Antibody Fv design against a Cro/CI family transcriptional regulator

The target is a Cro/CI family transcriptional regulator from Comamonadaceae, or possibly one domain of it.

Target sequence: MKHAAFAKRASTEAGGPTALARALGKSPSEISQWISGRRPIPAACAASLEKLTSVTRQDLFPDQYTQIWPELAQPSTPGKEVGND

Starting heavy chain (HC) and light chain (LC), each numbered sequentially: VH: QVQLVQSGAEVKKPGASVKVSCKASGYTFTNEPIHWVRQAPGQGLEWMGTILKIGSFKNYAQKFQGRVSMTRDTSTSTVYMELSSLRYEDTAVYYCARLGSYSRSDSRNHYNITEAYWGQGTLVTVSS VL: QSVLTQPASVSGSPGQSITISCTGTSSDVLRDDAVSWYQQHPGKAPKLMIYEDSERPSGVSSRFSGSKSGNTASLTISGLQAEDEADYYCFSDAGNSNLVFGGGTKLTVL

In silico complex, binder last:
């Protein structure tokens, strides 16, 4: 359910599902399955989505992302956001 | 907040090219996917294409294939749209925009984009 | 012509409700695609009113609601006000990977 909304967002950003599939090296059928909610976005695809689109690994796996990607458990780097307060 | 600031109005002759810039400014996510949309006087909105976070990934509307080029300079958070072989019907306001990227208000969204953002528009006039 | 068909104009009186339709030209257009709705006042950039078929961005009045059934999306504006007079565009996938705006609907508040 949540992944379908993120897949739709990524698809719109790429210019449609076929364009997203090309950018990710996936088939349009795989993207269609994500968009319809028939299948979740695999964790293996999350980094590529984050590299290309606004959808992040944390968006897709909010409860597990630091377990899947331990390097993301580090504190935020200062200077990316004005006044982390 | 994020702002998209576009270059100024241009007057071009038929057959020339125009290059419109769109600079993202604001906080932390200024190199995001950008769409280009144009609007001829008195007409509707027309999607031209998109460029993803990595500038080599672009998708152009079929109508503009061969005439449009979109590029990104991540060091300046700027996207460019170049339209070549200009015709009189290319007279329009050209917008850059973030479409389909927004934060949810329900706090489950960890991405701080609250709505679509549009540049102020750039009028390109094609005239002899 | 756009593969998303909107009526050219609609009108309503203050306080009334109106619905603007956006229909894909084939049964596959819009069915599985996210639809957004944009409002545009003269001389201004468009403003997002509805995304993902029915979601409202922060700051958009609850008088605006969106829905989608099959290949038809609908924008409903209740409690019409004079400032709602604008052009309204749907936006979605046109099939074959191009995004497209509908032709636009001019809303007149009488």
């Amino acid at each position: 359910m949540k992944h379908a909304a993120f897949a739709k967002r990524a698809s719109t950003e790429a210019g449609g599902p076929t364009a997203l599939a090309r950018a990710l090296g996936k088939s349009p059928s795989e993207i269609s399955q994500w968009i319809s909610g028939r299948r979740p976005i695999p964790a293996a695809c999350a980094a590529s989505l984050e590299k290309l689109t606004s959808v992040t690994r944390q968006d897709l796996f909010p409860d597990q992302y630091t377990q899947i990607w331990p390097e993301l458990a580090q504190p935020s780097t200062p200077g990316k956001e004005v006044g982390n307060d | 907040q994020v702002q998209l600031v576009q270059s100024g109005a241009e007057v071009k002759k038929p057959g020339a090219s125009v290059k419109v810039s769109c600079k993202a400014s604001g906080y932390t996510f200024t190199n995001e996917p950008i769409h280009w949309v144009r609007q001829a006087p008195g007409q509707g909105l027309e999607w031209m294409g998109t460029i993803l976070k990595i500038g080599s990934f672009k998708n152009y509307a079929q109508k503009f294939q061969g005439r449009v080029s979109m590029t990104r300079d991540t060091s300046t958070s700027t996207v460019y749209m170049e339209l070549s072989s200009l015709r009189y019907e290319d007279t329009a306001v050209y917008y850059c925009a973030r479409l389909g990227s927004y934060s949810r208000s329900d706090s489950r969204n960890h991405y701080n984009i609250t709505e679509a953002y549009w540049g102020q528009g750039t009028l390109v006039t094609v005239s002899s | 012509q756009s593969v998303l068909t909107q009526p050219a104009s609609v009108s309503g009186s203050p306080g009334q409700s109106i619905t603007i339709s956006c229909t894909g030209t084939s049964s596959d257009v819009l069915r599985d695609d996210a639809v957004s709705w944009y409002q545009q006042h003269p001389g201004k950039a468009p403003k997002l009113m509805i995304y993902e078929d029915s979601e409202r961005p922060s700051g958009v009045s609850s008088r605006f609601s969106g829905s989608k059934s099959g290949n038809t999306a609908s924008l409903t504006i209740s409690g019409l006000q004079a400032e709602d007079e604008a052009d309204y565009y749907c936006f979605s996938d046109a099939g074959n990977s191009n995004l497209v705006f509908g032709g636009g609907t001019k809303l007149t508040v009488l």

Every structure and outcome here is a model prediction, and none comes from an experiment.

With HC S101G, binding is expected to increase relative to the starting design. HC S101, in CDR-H3, donates a hydrogen bond to target E13, whereas glycine makes no lasting contact. The binder settles into a different pose, in which LC D93 rests against target P17. Glycine's small size and backbone freedom may permit a fit worth more than the lost bond. This candidate becomes the template, the design on which further substitutions are made.

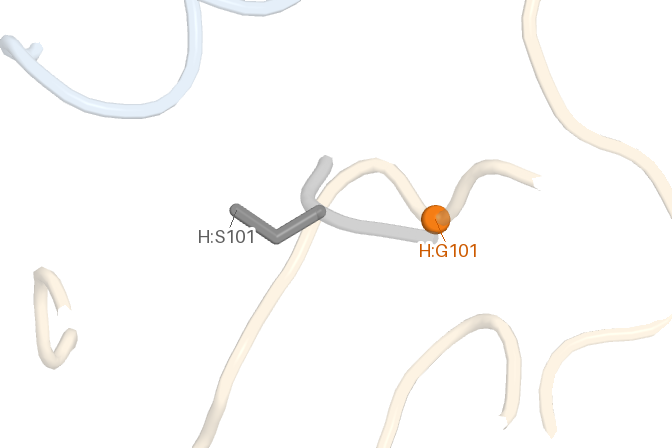
HC S101G with the old binder overlaid on the new pose, old side chain gray and new orange; target residues, blue in these close-ups, are too distant to appear here. Dashes in these pictures mark polar contacts in a single prediction; the description keeps to bonds found in a majority of the models.

The HC T28V + L52Q + F57W + Y102F candidate has a far looser predicted grip than the template, and no dependable pose emerges. HC T28 has no regular partner, but the other three do. In CDR-H2, HC L52 lies against target E13, A14 and L52, and HC F57 against target A23 and L52. In CDR-H3, HC Y102 leans on target R9 and hydrogen bonds to E13. A polar amide on a mostly nonpolar patch, a bulkier ring and a missing hydroxyl could each do harm, but their effects cannot be separated.

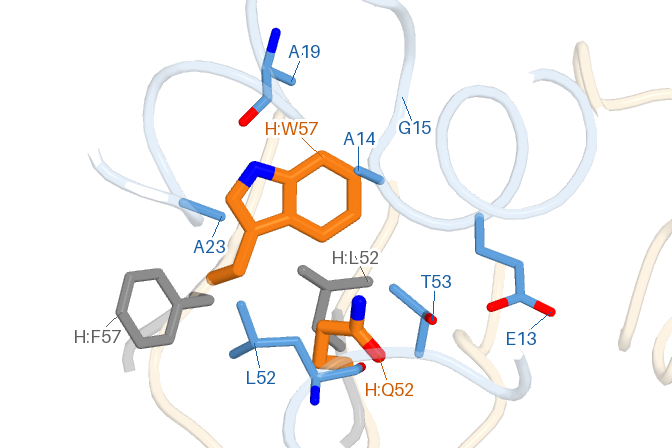
HC L52Q and F57W overlaid on the earlier pose, with target E13, A14, G15, A19, A23, L52 and T53.

Next is LC F91M, which sharply diminishes predicted binding and leaves the binder's placement uncertain. LC F91, in CDR-L3, only grazes target T12, too little to explain the loss. Its ring may instead support the neighboring loops in a way that flexible methionine cannot.

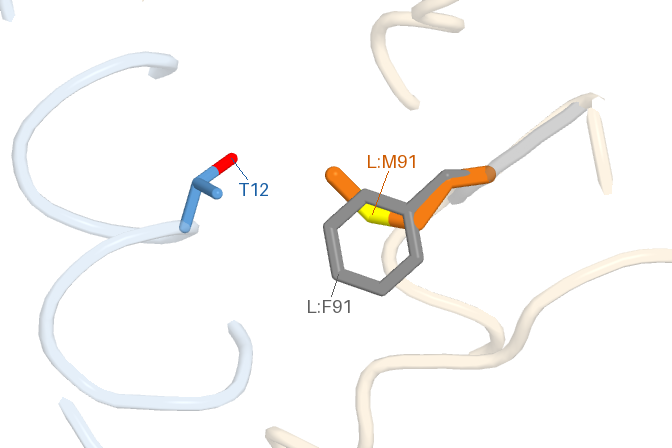
LC F91M overlaid on the earlier pose, with target T12.

For HC P33R + F57V + R104D + LC D32M, the computed verdict is strongly detrimental, with no reliable binding arrangement. HC P33, in CDR-H1, fits against target E13 and T53, where a long arginine may lack room. Valine shortens the reach of HC F57. HC R104 forms a salt bridge with target D59, so aspartate would replace an opposite charge with a like one. LC D32 merely brushes target I35. Any of the HC substitutions is a plausible cause.

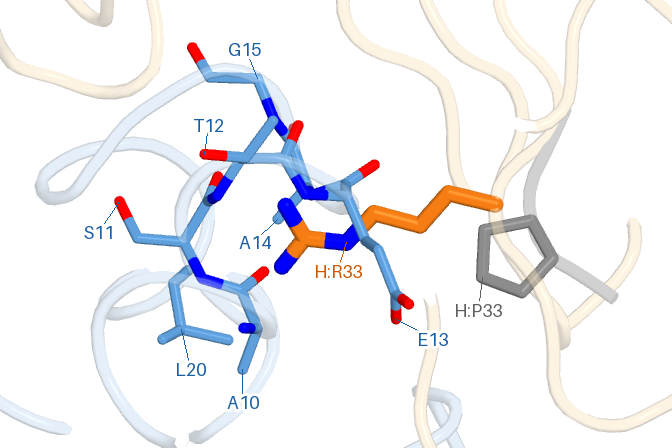
HC P33R overlaid on the earlier pose, with target A10, S11, T12, E13, A14, G15 and L20.

Versus the template, HC Y102L is predicted to be the weaker binder. In a shifted pose, leucine keeps the contact with target R9 and adds one with F6, but loses the hydrogen bond to E13. Nonpolar contact alone seems an incomplete replacement for tyrosine, which offers both a flat ring and a hydroxyl to this charged stretch of helix.

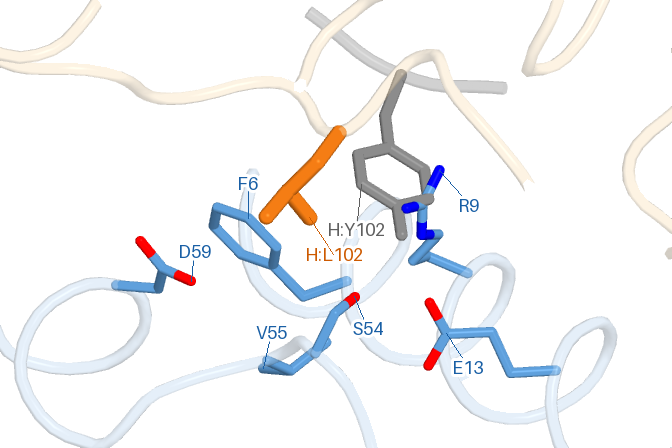
HC Y102L with target F6, R9, E13, S54, V55 and D59.

With HC F57L, binding is expected to fall steeply relative to the template. Phenylalanine covers target A23 and L52, while the leucine candidate cannot be placed with confidence. Both side chains are hydrophobic, so the ring's reach and flat shape probably matter. This substitution shows that position 57 is sensitive on its own, though it does not prove that the earlier tryptophan and valine caused their candidates' losses.

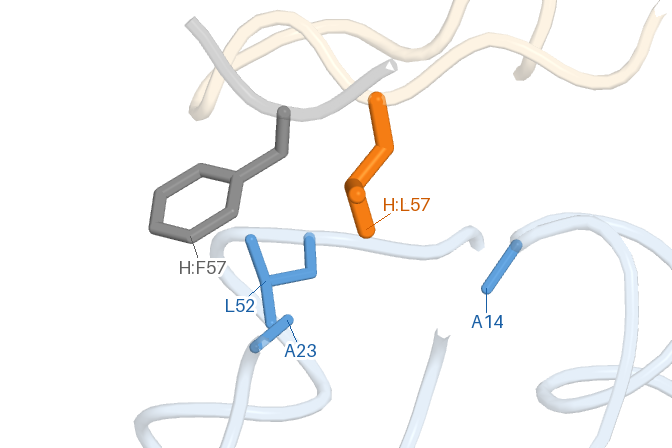
HC F57L with target A14, A23 and L52.

The predicted grip of HC Y27H is about as tight as before. Neither tyrosine nor histidine at this CDR-H1 position holds a contact with the target, which fits the lack of effect. The template keeps tyrosine.

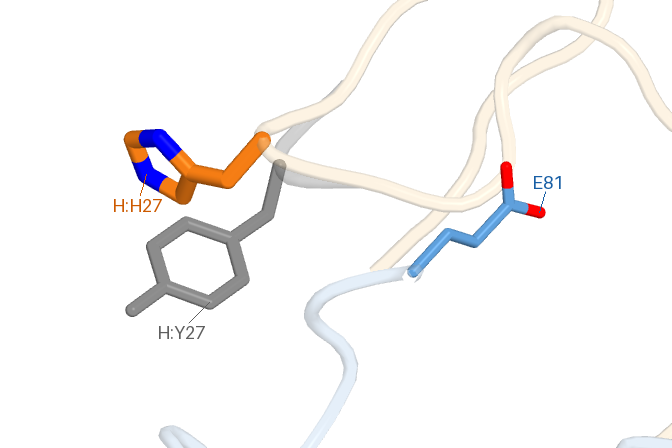
HC Y27H with target E81.

HC H110K comes next, and predicted binding is essentially unaffected. The CDR-H3 histidine skims target Q58, D59 and N84, and lysine finds no consistent partner. A positive charge near an acidic residue does not guarantee a salt bridge, and the substitution is not kept.

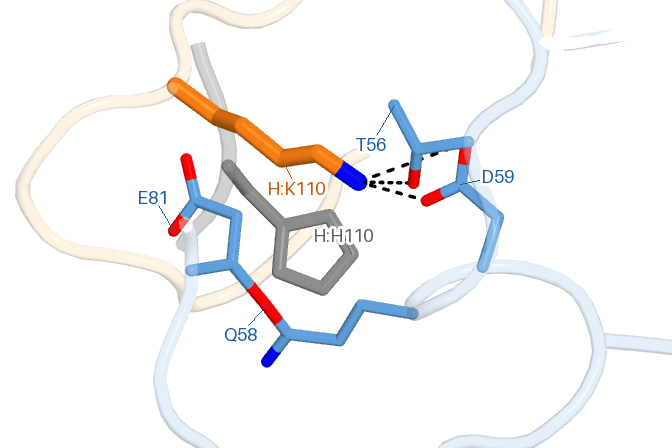
HC H110K with target T56, Q58, D59 and E81.

For HC Y111W, the computed verdict is detrimental. Tyrosine at this CDR-H3 position has only a glancing contact with target E81, whereas tryptophan presses against D59 and hydrogen bonds to it. However, the pose moves and HC L52 loses contact with target E13. The larger ring may gain its local contacts at the expense of the central fit.

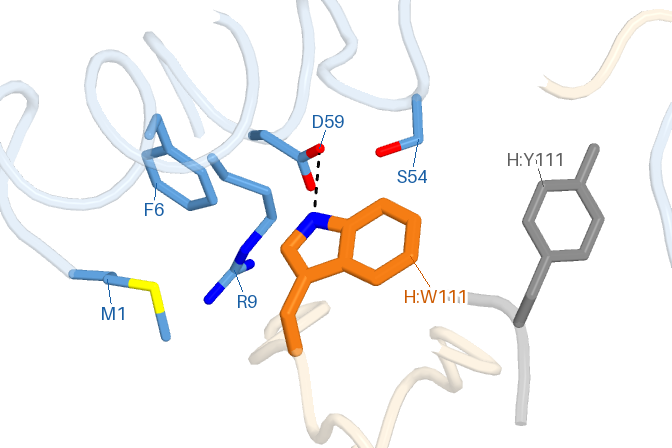
HC Y111W with the old binder overlaid on the new pose, showing target M1, F6, R9, S54 and D59.

Compared with the template, HC E32V + I54V + F57V + LC E52D is predicted to be a much weaker binder, with no trustworthy pose. HC E32 lightly touches target T53 and S54, HC I54 sits against target K51 and L52, and LC E52, in CDR-L2, meets target A5. Every substitution shortens a side chain, so several contacts could recede together. Losing the HC F57 ring is a likely contributor, given the leucine result.

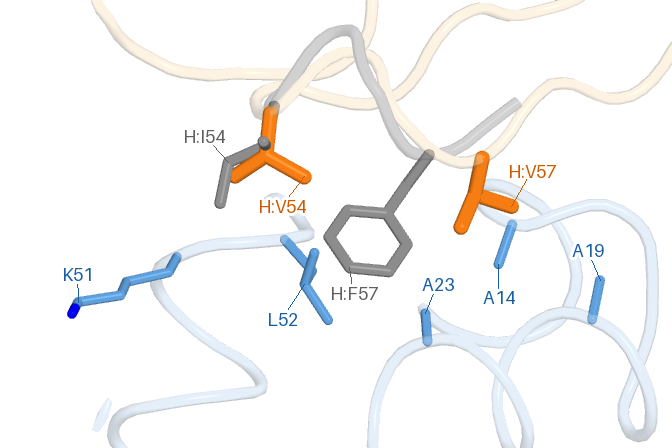
HC F57V and I54V with target A14, A19, A23, K51 and L52.

With HC E32D + L52M + Y102D + R108F, binding is expected to decrease relative to the template. The pose changes, and HC D32 keeps just a faint contact with target S54. HC M52 retains target A14 and L52 but loses E13. HC D102 trades the hydrogen bond to E13 for a salt bridge with R9, and HC F108 reaches target P62, where arginine had no stable contact. No single cause is isolated, but as with HC Y111W, new contacts may fail to compensate for a poorer hold on E13.

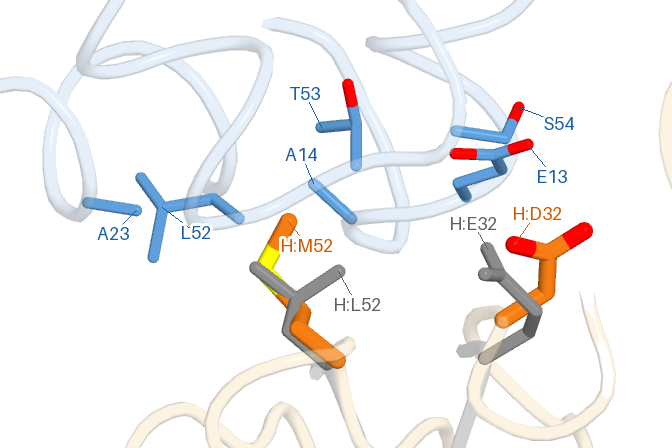
HC L52M and E32D with target E13, A14, A23, L52, T53 and S54.

The HC L52P + LC D33G + F91W + L99F candidate's modelled grip is far looser than before, and its position on the target is unresolved. Proline removes the leucine's nonpolar reach and may distort CDR-H2. LC D33 and F91 only just reach target P17 and T12, respectively. LC L99 lies against target T12 and G15, where the binder approaches the backbone closely and larger rings may crowd it. These remain possibilities, since all four change together.

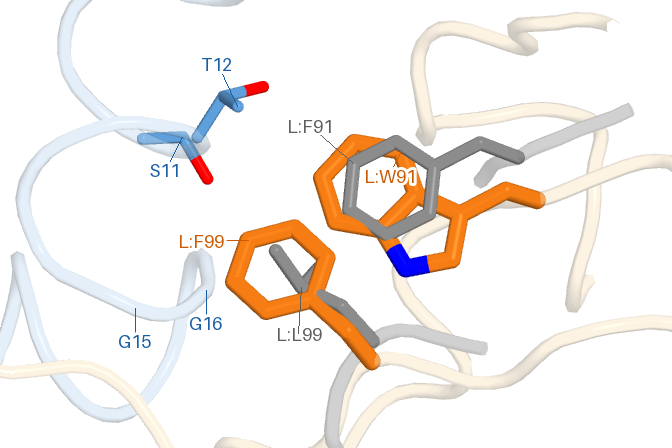
LC L99F and F91W with target S11, T12, G15 and G16.

Here the substitution is LC N96S, and it enhances predicted binding. Neither residue at this CDR-L3 position maintains a contact with the target, so the contacts offer no explanation. An effect on loop shape is possible. This candidate, which also carries HC S101G, becomes the template.

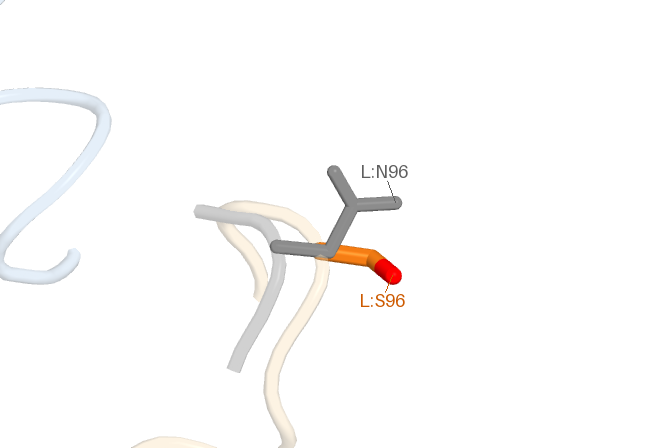
LC N96S, with no target residue near enough to be drawn.

For HC I54D + S103D + H110Y + LC S97D, the computed verdict is beneficial. HC D54 gives up isoleucine's contact with target L52 but stays against K51 and forms a salt bridge with it. LC S97 only skirts target G15, T18, A19 and R22, whereas aspartate rests on T18 and forms a salt bridge with R22. HC Y110 picks up target P78, and position 103 remains without a steady partner.

The pose adjusts as well. HC F57 leaves target L52 and gains A19 and R22, and HC N59 gains a hydrogen bond to the A14 backbone. HC K53 loses its packing against target T53, and LC A34 parts from K8. Pairing acids with two basic target residues is a reasonable explanation for the gain, though no substitution can be credited individually. All four enter the template.

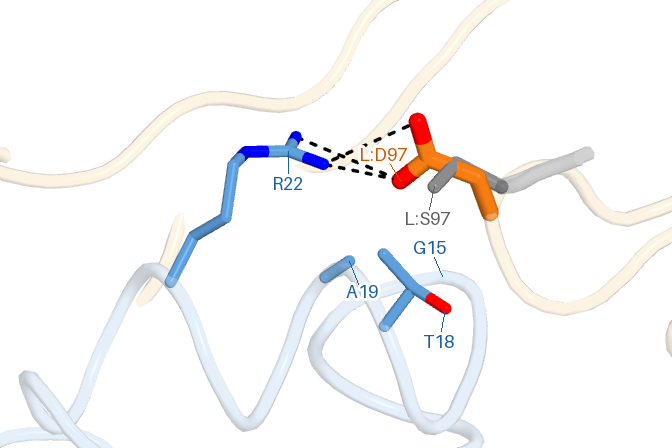
LC S97D with target G15, T18, A19 and R22.

Against this template, HC K53Q is predicted to bind far more weakly, and no convincing pose is found. The CDR-H2 lysine hydrogen bonds to the target E50 backbone, lies along K51 and L52, and makes a backbone-to-backbone hydrogen bond with L52. These residues end a helix, where exposed carbonyls suit a positive charge. Shorter, neutral glutamine probably cannot cap it as well. Lysine stays.

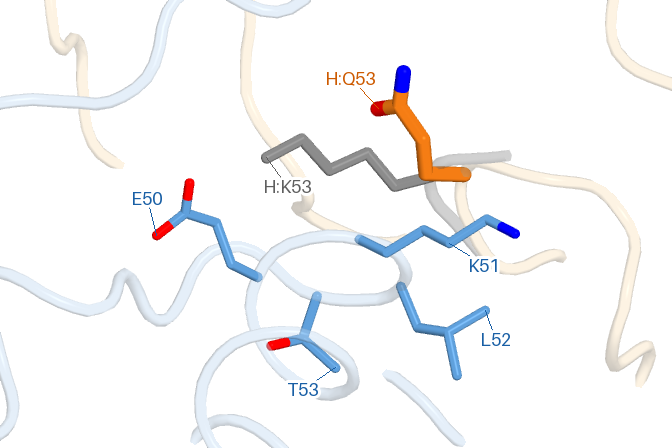
HC K53Q overlaid on the earlier pose, with target E50, K51, L52 and T53.

The best design overall carries HC S101G + I54D + S103D + H110Y + LC N96S + S97D. It is predicted to bind far better than the starting design, and its interface is modelled with confidence.

Its sequence is: VH: QVQLVQSGAEVKKPGASVKVSCKASGYTFTNEPIHWVRQAPGQGLEWMGTILKDGSFKNYAQKFQGRVSMTRDTSTSTVYMELSSLRYEDTAVYYCARLGGYDRSDSRNYYNITEAYWGQGTLVTVSS VL: QSVLTQPASVSGSPGQSITISCTGTSSDVLRDDAVSWYQQHPGKAPKLMIYEDSERPSGVSSRFSGSKSGNTASLTISGLQAEDEADYYCFSDAGSDNLVFGGGTKLTVL

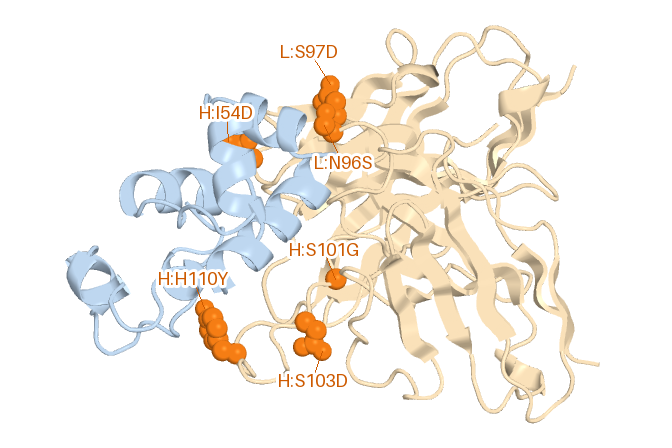
The final complex, with the target pale blue, the binder pale orange and side chains that differ from the start as orange spheres.

On this target, the predictions favor a close fit around T12 to G15 and the nearby E50 to T53 segment. HC P33, H35, W47 and L52 and LC L99 supply the packing, while HC T50, HC N59 and LC N98 hydrogen bond to the target backbone. Single substitutions most strongly support keeping lysine at HC 53 for the helix end, phenylalanine at HC 57 over target A19, R22 and A23, and phenylalanine at LC 91 despite its minimal contact.

Around that center, the predictions favor glycine at HC 101, serine at LC 96 and tyrosines at HC 102 and 111. In the final pose, HC Y102 lies on target F6 and R9, and HC Y111 on S54 and T56. Aspartates at HC 54 and LC 97 complement target K51 and R22, although they are supported only as part of a group. The changes to avoid are neutralizing HC K53, replacing the rings at HC 57, HC 102 or LC 91 with nonaromatic side chains, and gaining outlying contacts at the cost of the packing around target E13.